Engineer: A phenylalanine lies one helical turn from a methionine in the site on our target, a MarR family transcriptional regulator from Sphingomonadaceae.

The target is: MLDDAGRRRIGSRRPAAKGAARRAGASGEPVPVLAKTGELAATLRRQVGFQLGRAMGASFQAFSVLVDDKGLRAGHYAVLQVISDHPGISQTQLSLAVGRDKTTLTPLLKEMERGGLIARHDHPTDRRSRLLDLTALGRKKLSILAACAARHERQLDAILGDGERAALLALLNKVADGLTLAGDDGDEATDEA

The starting 63-residue minibinder is: MELMNEKELKELAEYLTKKAKYFYKHNVPYEEVKEFFKKAREIVKDDPLALQIVQFVEYKYFF

Co-folded model of the target and the binder:
Amino acid sequence: MLDDAGRRRIGSRRPAAKGAARRAGASGEPVPVLAKTGELAATLRRQVGFQLGRAMGASFQAFSVLVDDKGLRAGHYAVLQVISDHPGISQTQLSLAVGRDKTTLTPLLKEMERGGLIARHDHPTDRRSRLLDLTALGRKKLSILAACAARHERQLDAILGDGERAALLALLNKVADGLTLAGDDGDEATDEA
Amino acid sequence: MELMNEKELKELAEYLTKKAKYFYKHNVPYEEVKEFFKKAREIVKDDPLALQIVQFVEYKYFF
């Protein structure tokens, strides 16, 4: 692991995504489906699904700026908060609570444990259960992250008008709950494939 | 300015996912990871679907 001196280990980190941004316009013919960036963006902005992704991206970038200014990691916030609210939570329960699967959560928890933010304990009566608690440092970092989150919520409130916060939350919850329940009930009920 | 087609968007998502997993496997310092995604967002800033893919992968693995 690199030390905190910021020494680099990336061999080709400079825009390795160059090929990813490249368009293979080898045909030379006009692309009738892809007229202009502005026209595509306008069409997509009328779609709730696209706007949810766009809003998520904008929000996380804004929150990350606040967190980076404090020398912290935005990705730690939800994990620290859930562990704080539920001391001794298992990794499986945490995965469900923060909406992260094993492939992303396990390495994040190892990093946070190595950094001294969380501690793992064996369950007193079930040795296969690993329980998670915050350390003193973890609680301190959470306090700072929570302040960043509060500032981010104020940024959102400044953008939203009176009553729009409550309305937006209600609509977001309705969409999230409705799609989750539809998937549970109707493998066949709404299948238009 | 050229927008990515569906095949190119899928290839972008796969590439970024492999890159994110590489960063974890090799314990790449987070400052370098941030810089990678910052540059990726800048490269695709005018392609709204590609930008969402970059931001989604960054969110999924690092937020």

Analyst: Every structure and binding effect here is computed, not measured. Each candidate mutates the template, meaning the best binder so far.

Engineer: My claim is that Ile43Ser/Leu49Arg improves on the start. Do you agree?

Analyst: I agree; predicted binding is better, and this becomes the template. In binder helix 2, position 43 trades a light touch on target Ala21 for one on Gly6. In helix 3, Arg49 meets target Leu44 and Phe50 more loosely than leucine. The binder shifts, bringing its Leu12 against target Ile10, but the contacts don't clearly explain the gain.

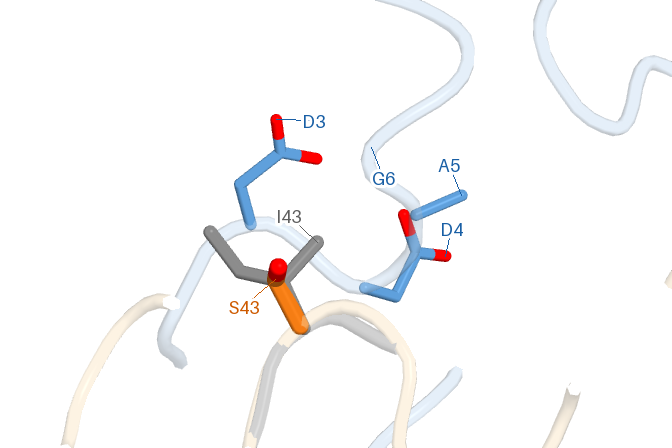
Ile43Ser near target Asp4 and Gly6, with the old binder overlaid on the new pose, the old side chain gray, the new orange and target residues blue. Only one of the repeated predictions is pictured each time, with dashes for its possible hydrogen bonds; the text counts only contacts that most of the models share.

Engineer: Should I prioritize Glu42Val/Lys60Met?

Analyst: No, predicted binding falls. Binder position 42 has no stable contact either way. In helix 3, Lys60 rests against target Thr104 and hydrogen-bonds through its backbone to target Arg100. Methionine only grazes both, which may explain the loss.

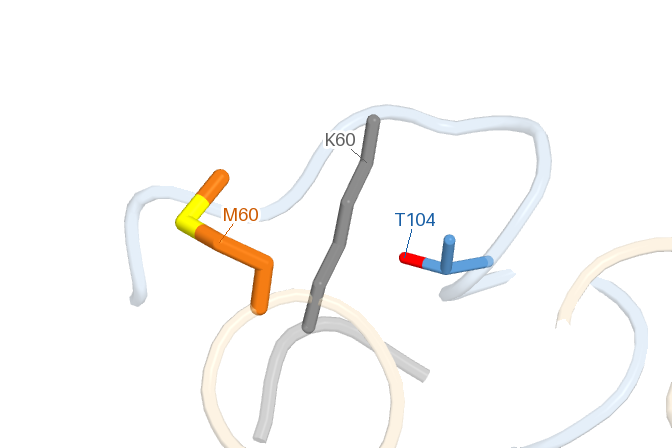
Lys60Met beside target Thr104.

Engineer: Should I expect Glu8Tyr/Gln55Asn to change binding?

Analyst: Yes, for the worse, in the prediction. Position 8 in binder helix 1 goes from brushing target Ile10 to brushing Val31. The shorter Asn55 loosens helix 3's packing on target Gly57, and binder Tyr61 loses its backbone bond to target Arg100. Either mutation could be responsible.

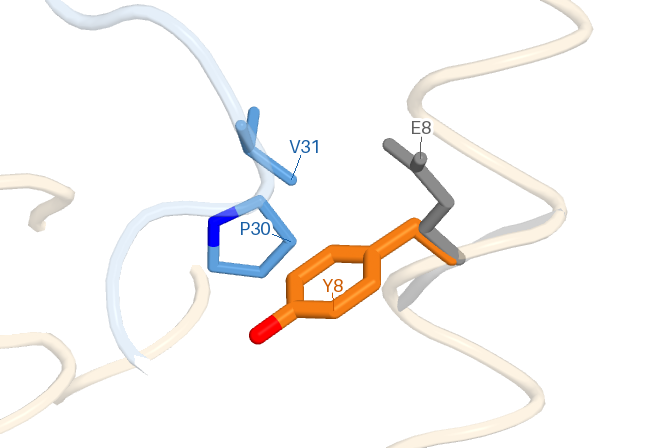
Glu8Tyr near target Pro30 and Val31, with the old binder overlaid on the new pose.

Engineer: Arg41Tyr/Glu42Tyr beats the template. Agree or disagree?

Analyst: Disagree; modelled binding is worse. Neither tyrosine in binder helix 2 makes a lasting contact. Losing Arg41's long reach to target Gln61 may matter, although that contact is faint.

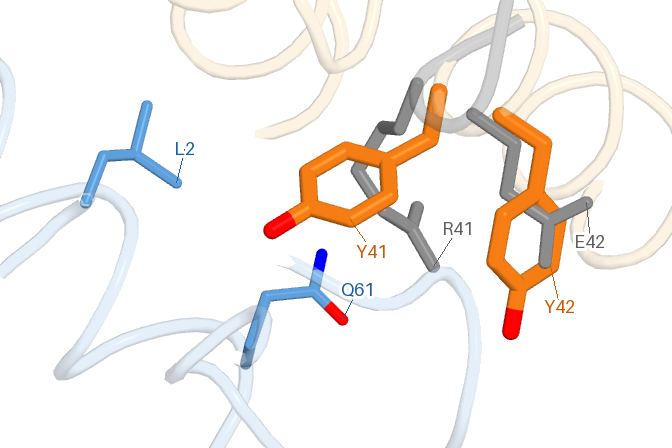
Arg41Tyr/Glu42Tyr with target Leu2 and Gln61.

Engineer: Does Asn27Glu/Ser43Lys deserve priority?

Analyst: Not particularly; predicted binding is about unchanged. Glu27, in a binder loop, turns a glancing contact with target Arg114 into a salt bridge. Meanwhile Lys43 loses serine's touch on target Gly6, and binder Leu12 leaves target Ile10, so the effects may cancel.

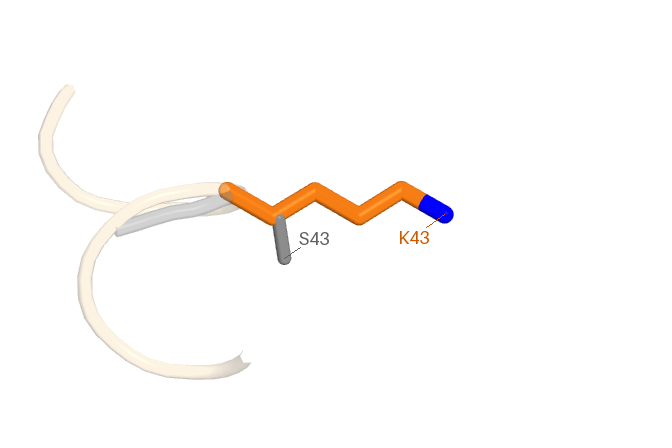
Ser43Lys, with the old binder overlaid on the new pose and no target residue close enough to draw.

Engineer: Does Glu11Tyr/Tyr59Met leave binding intact or change it?

Analyst: It is predicted to stay intact. Binder position 11, in helix 1, loses its packing on target Ile10. In helix 3, Met59 covers target Met56 and Phe60 as tyrosine does, suggesting a flexible hydrophobic chain can replace the ring.

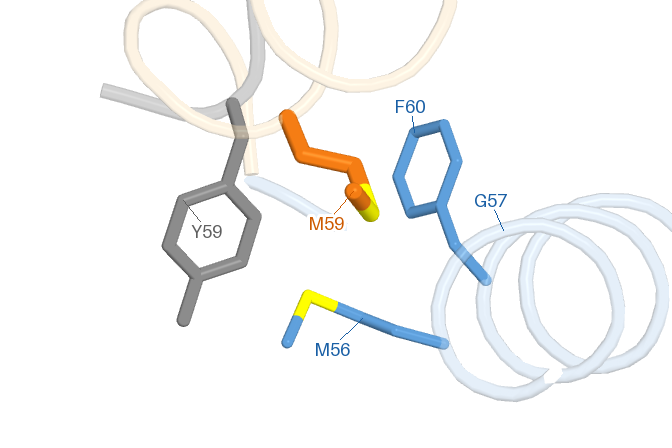
Tyr59Met with target Met56, Gly57 and Phe60.

Engineer: Would you agree that Tyr24Met/Val44His is a better binder?

Analyst: No, it is computed to be about equal. Met24 in binder helix 1 keeps tyrosine's contact with target Pro107 and adds Thr104. Binder position 44, previously unengaged, hydrogen-bonds to the backbone of target Gly6. These extra contacts bring no evident benefit.

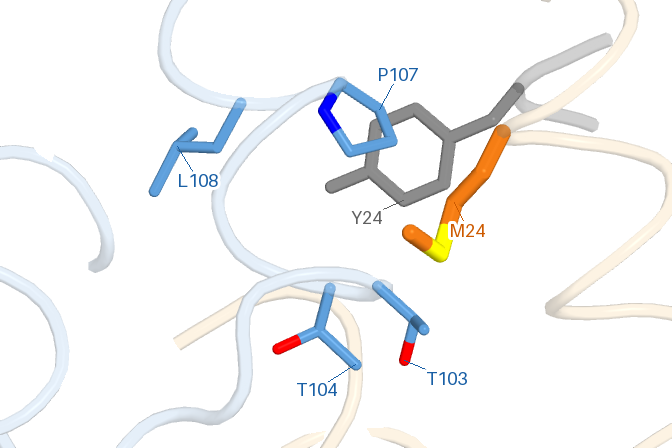
Tyr24Met near target Thr104 and Pro107.

Engineer: Should I favor making Glu8Gln/Phe56Ile?

Analyst: There's no particular reason; expected binding is similar. Binder Gln8 loses glutamate's marginal contact with target Ile10. In helix 3, isoleucine skims target Met56 much as phenylalanine does, keeping that spot hydrophobic.

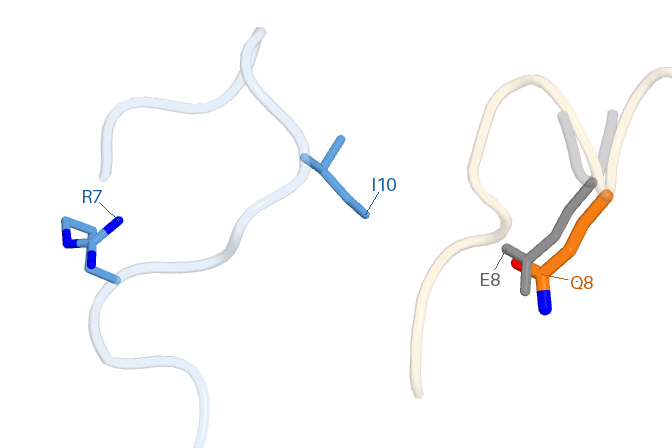
Glu8Gln with target Arg7 and Ile10.

Engineer: Would Gln55Asn/Phe62Glu alter binding?

Analyst: Yes, it is predicted to improve, and this candidate becomes the template. Binder Asn55 again loosens against target Gly57. Glu62, ending helix 3, brings negative charge near target Arg100, which plausibly suits it, though contact is slight. As the pose moves, binder Tyr30 hydrogen-bonds to target Asp68, while binder Phe63 leaves target Phe60 and Ala74. Neither mutation can be credited alone.

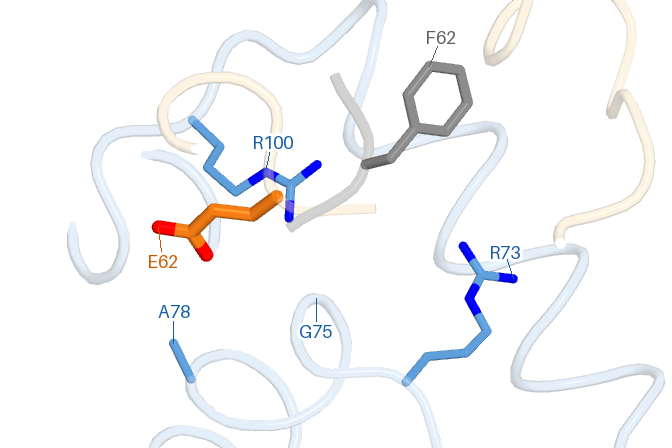
Phe62Glu among target Arg73, Gly75, Ala78 and Arg100.

Engineer: I claim Lys34Tyr/Lys39Met outperforms this template. Agreed?

Analyst: No, predicted binding is far worse. In the template's helix 2, Lys34 forms a salt bridge with target Asp68, while Lys39 has no stable partner. Removing that charge pair is a plausible cause, but this candidate cannot be placed reliably, so its contacts are unknown.

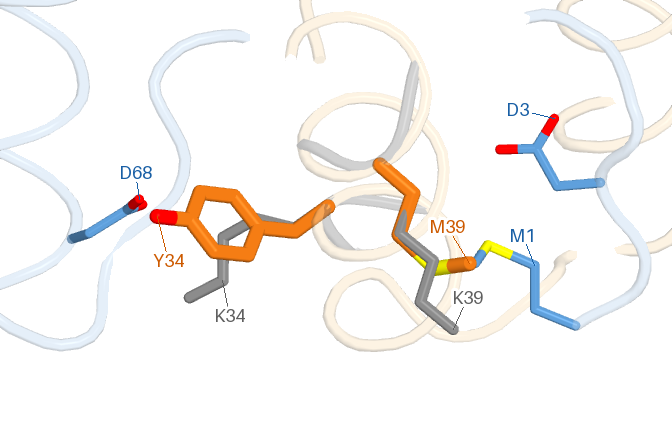
Lys34Tyr/Lys39Met overlaid on the earlier pose, with target Met1, Asp3 and Asp68.

Engineer: Is Asn27Ser/Tyr59Asn one to prioritize?

Analyst: No, modelled binding drops sharply, and no dependable pose emerges. The template's Asn27 only brushes target Pro107, whereas its Tyr59 lies against target Met56 and Phe60. A small polar asparagine probably suits that hydrophobic patch poorly, though Ser27 may contribute.

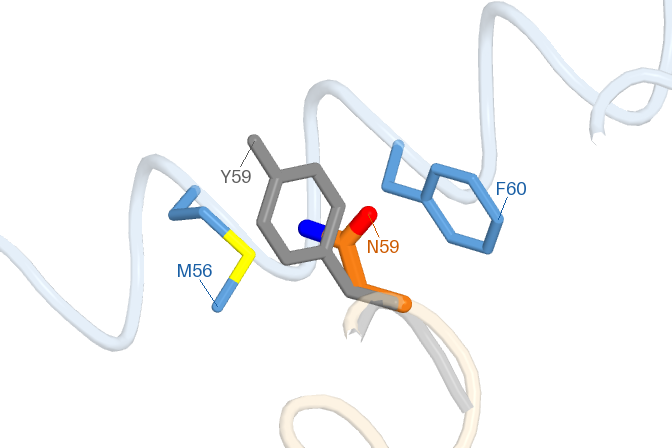
Tyr59Asn overlaid on the earlier pose, with target Met56 and Phe60.

Engineer: Should I expect binding to hold or change with Asn27Glu/Gln52Asn?

Analyst: Expect a change for the better; both mutations enter the template. Binder Glu27 replaces a faint touch on target Pro107 with salt bridges to the positively charged Lys110 and Arg114. In helix 3, Asn52 keeps glutamine's hydrogen bond to the target's Phe50 backbone and its packing on Phe50 and Gly53, adding Arg54. Either could help.

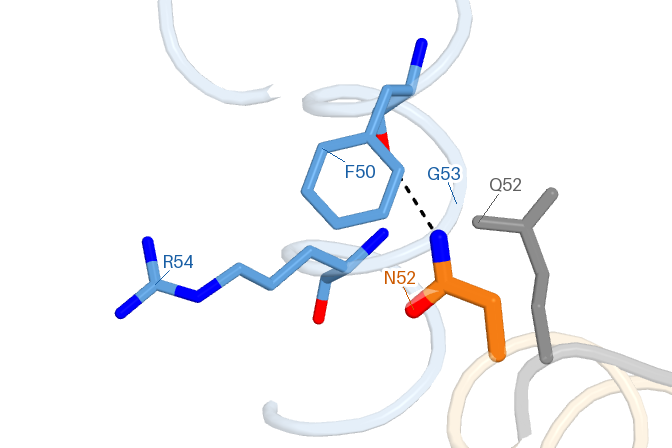
Gln52Asn with target Phe50, Gly53 and Arg54.

Engineer: Glu35Ala/Phe56Leu improves on the template. Agree or disagree?

Analyst: Disagree; the prediction is about level. Position 35 in binder helix 2 engages nothing consistently, before or after. Binder Leu56 sits against target Met56 as phenylalanine does, so a ring seems unnecessary there.

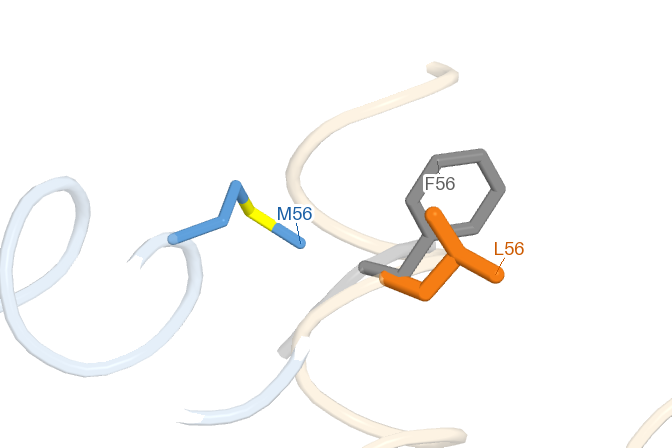
Phe56Leu beside target Met56.

Engineer: Should Glu8Asp/Ser43Asp move up my list?

Analyst: There's no need; computed binding hardly changes. Binder position 8 stays unengaged. Like serine, Asp43 grazes target Ile10, and it approaches target Arg9 without forming a salt bridge.

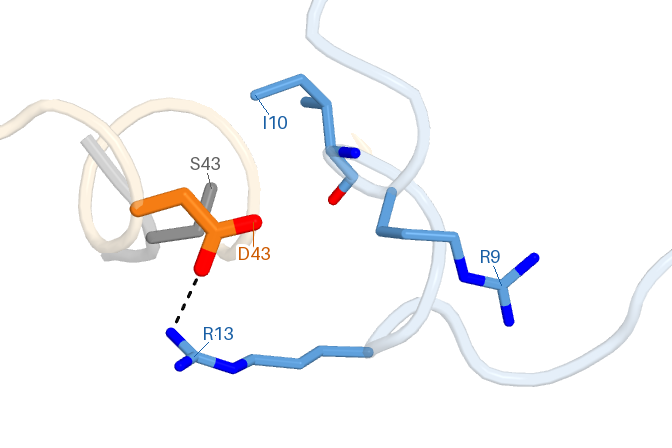
Ser43Asp near target Arg9, Ile10 and Arg13.

Engineer: Does Tyr15Ala/Glu58Pro preserve binding or change it?

Analyst: It is predicted to worsen it. Ala15 loses binder helix 1's light contacts near the target's N-terminus. Binder Glu58 lies against target Phe60 and hydrogen-bonds to Gln61, whereas proline merely grazes Phe60 and may distort helix 3. Contacts also rearrange elsewhere, so the cause is uncertain.

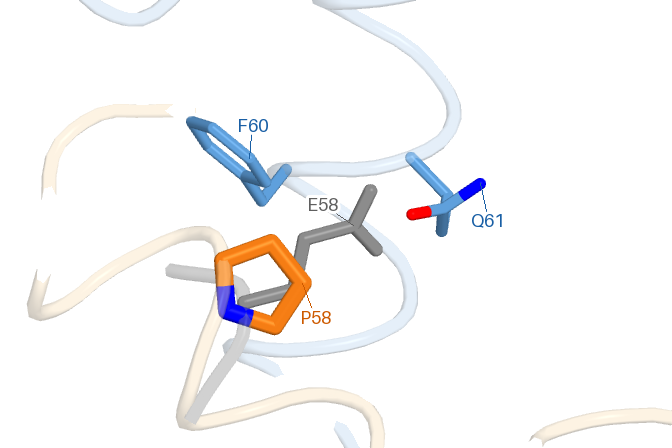
Glu58Pro with target Phe60 and Gln61.

Engineer: Suppose I call Glu58Asn/Tyr59Leu the better binder. Do you agree?

Analyst: I disagree; it is modelled as far worse. Binder Leu59 still meets target Met56 and Phe60, but binder Asn58 loses the bond to target Gln61 and close packing on Phe60. Binder Tyr24 and Tyr61 lose their hydrogen bonds to target Arg100, although binder Glu62 gains a salt bridge there. Glu58 again looks important, without being isolated.

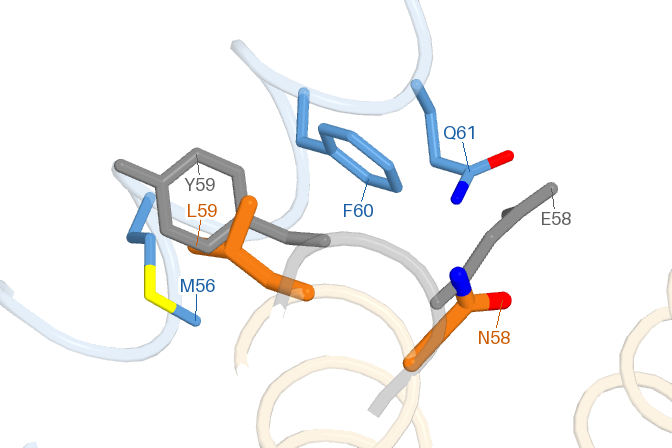
Glu58Asn/Tyr59Leu with target Met56, Phe60 and Gln61.

Engineer: Would you prioritize Val54Ala/Phe63His?

Analyst: Yes, predicted binding rises, making this the template. Position 54 in binder helix 3 has no stable contact either way. At the binder's C-terminus, Phe63's backbone bond to target Arg73 gives way to histidine's ring resting on target Phe60. Binder Glu62 settles against target Phe60 and Arg73, and binder Asn55 hydrogen-bonds to target Gln61. The pair may seat helix 3 better.

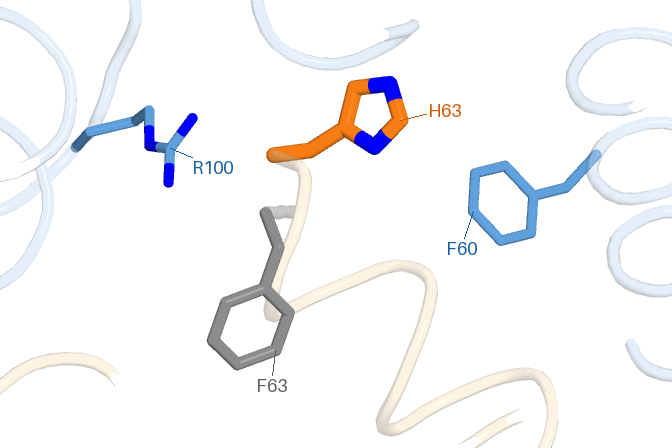
Phe63His near target Phe60 and Arg100, with the old binder overlaid on the new pose.

Engineer: Should Pro48Tyr/His63Gln leave binding intact or change it?

Analyst: Change it, much for the worse, by the prediction. Early in binder helix 3, bulky Tyr48 keeps proline's contact with target Phe50 but trades Leu44 for Ala41. Binder Gln63 gives up target Phe60 and bonds through its backbone to target Arg100, while binder Leu3 leaves target Thr37. Disturbing either end of the helix could explain the loss.

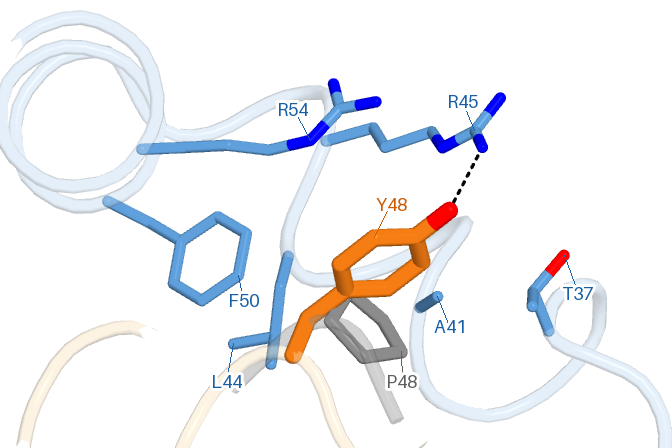
Pro48Tyr among target Thr37, Ala41, Leu44 and Phe50.

Engineer: Which design comes out best?

Analyst: The one carrying Asn27Glu/Ile43Ser/Leu49Arg/Gln52Asn/Val54Ala/Gln55Asn/Phe62Glu/Phe63His. It is predicted to bind far better than the start, with a confidently modelled interface.

Its sequence is: MELMNEKELKELAEYLTKKAKYFYKHEVPYEEVKEFFKKARESVKDDPRALNIANFVEYKYEH

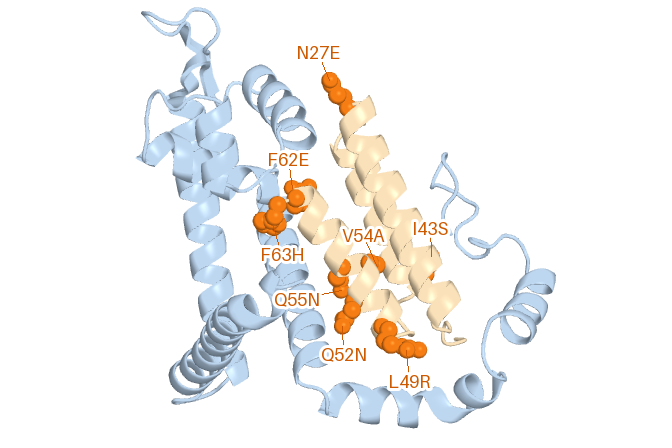
The final complex, with the target pale blue, the binder pale orange and side chains that differ from the start as orange spheres.

Engineer: What does this target want from a binder?

Analyst: The predictions favor an interface carried by binder helix 3. Compact Pro48 meets target Leu44 and Phe50. Hydrophobic residues at binder positions 56 and 59 cover target Met56 and Phe60, with leucine tolerated at 56 and methionine at 59, and binder His63 adds a ring against Phe60. Polar side chains supply hydrogen bonds: binder Asn52 to the target's Phe50 backbone, and binder Asn55 and Glu58 to target Gln61.

Around that helix, they favor complementary charges: binder Glu27 by target Lys110, binder Glu62 by target Arg73, and binder Lys34 by target Asp68.

They argue against removing the binder's Lys34, Glu58 or Lys60, putting a small polar residue at 59, or combining bulk at 48 with loss of the ring at 63. Because the mutations come in pairs and the pose keeps shifting, each preference remains an inference.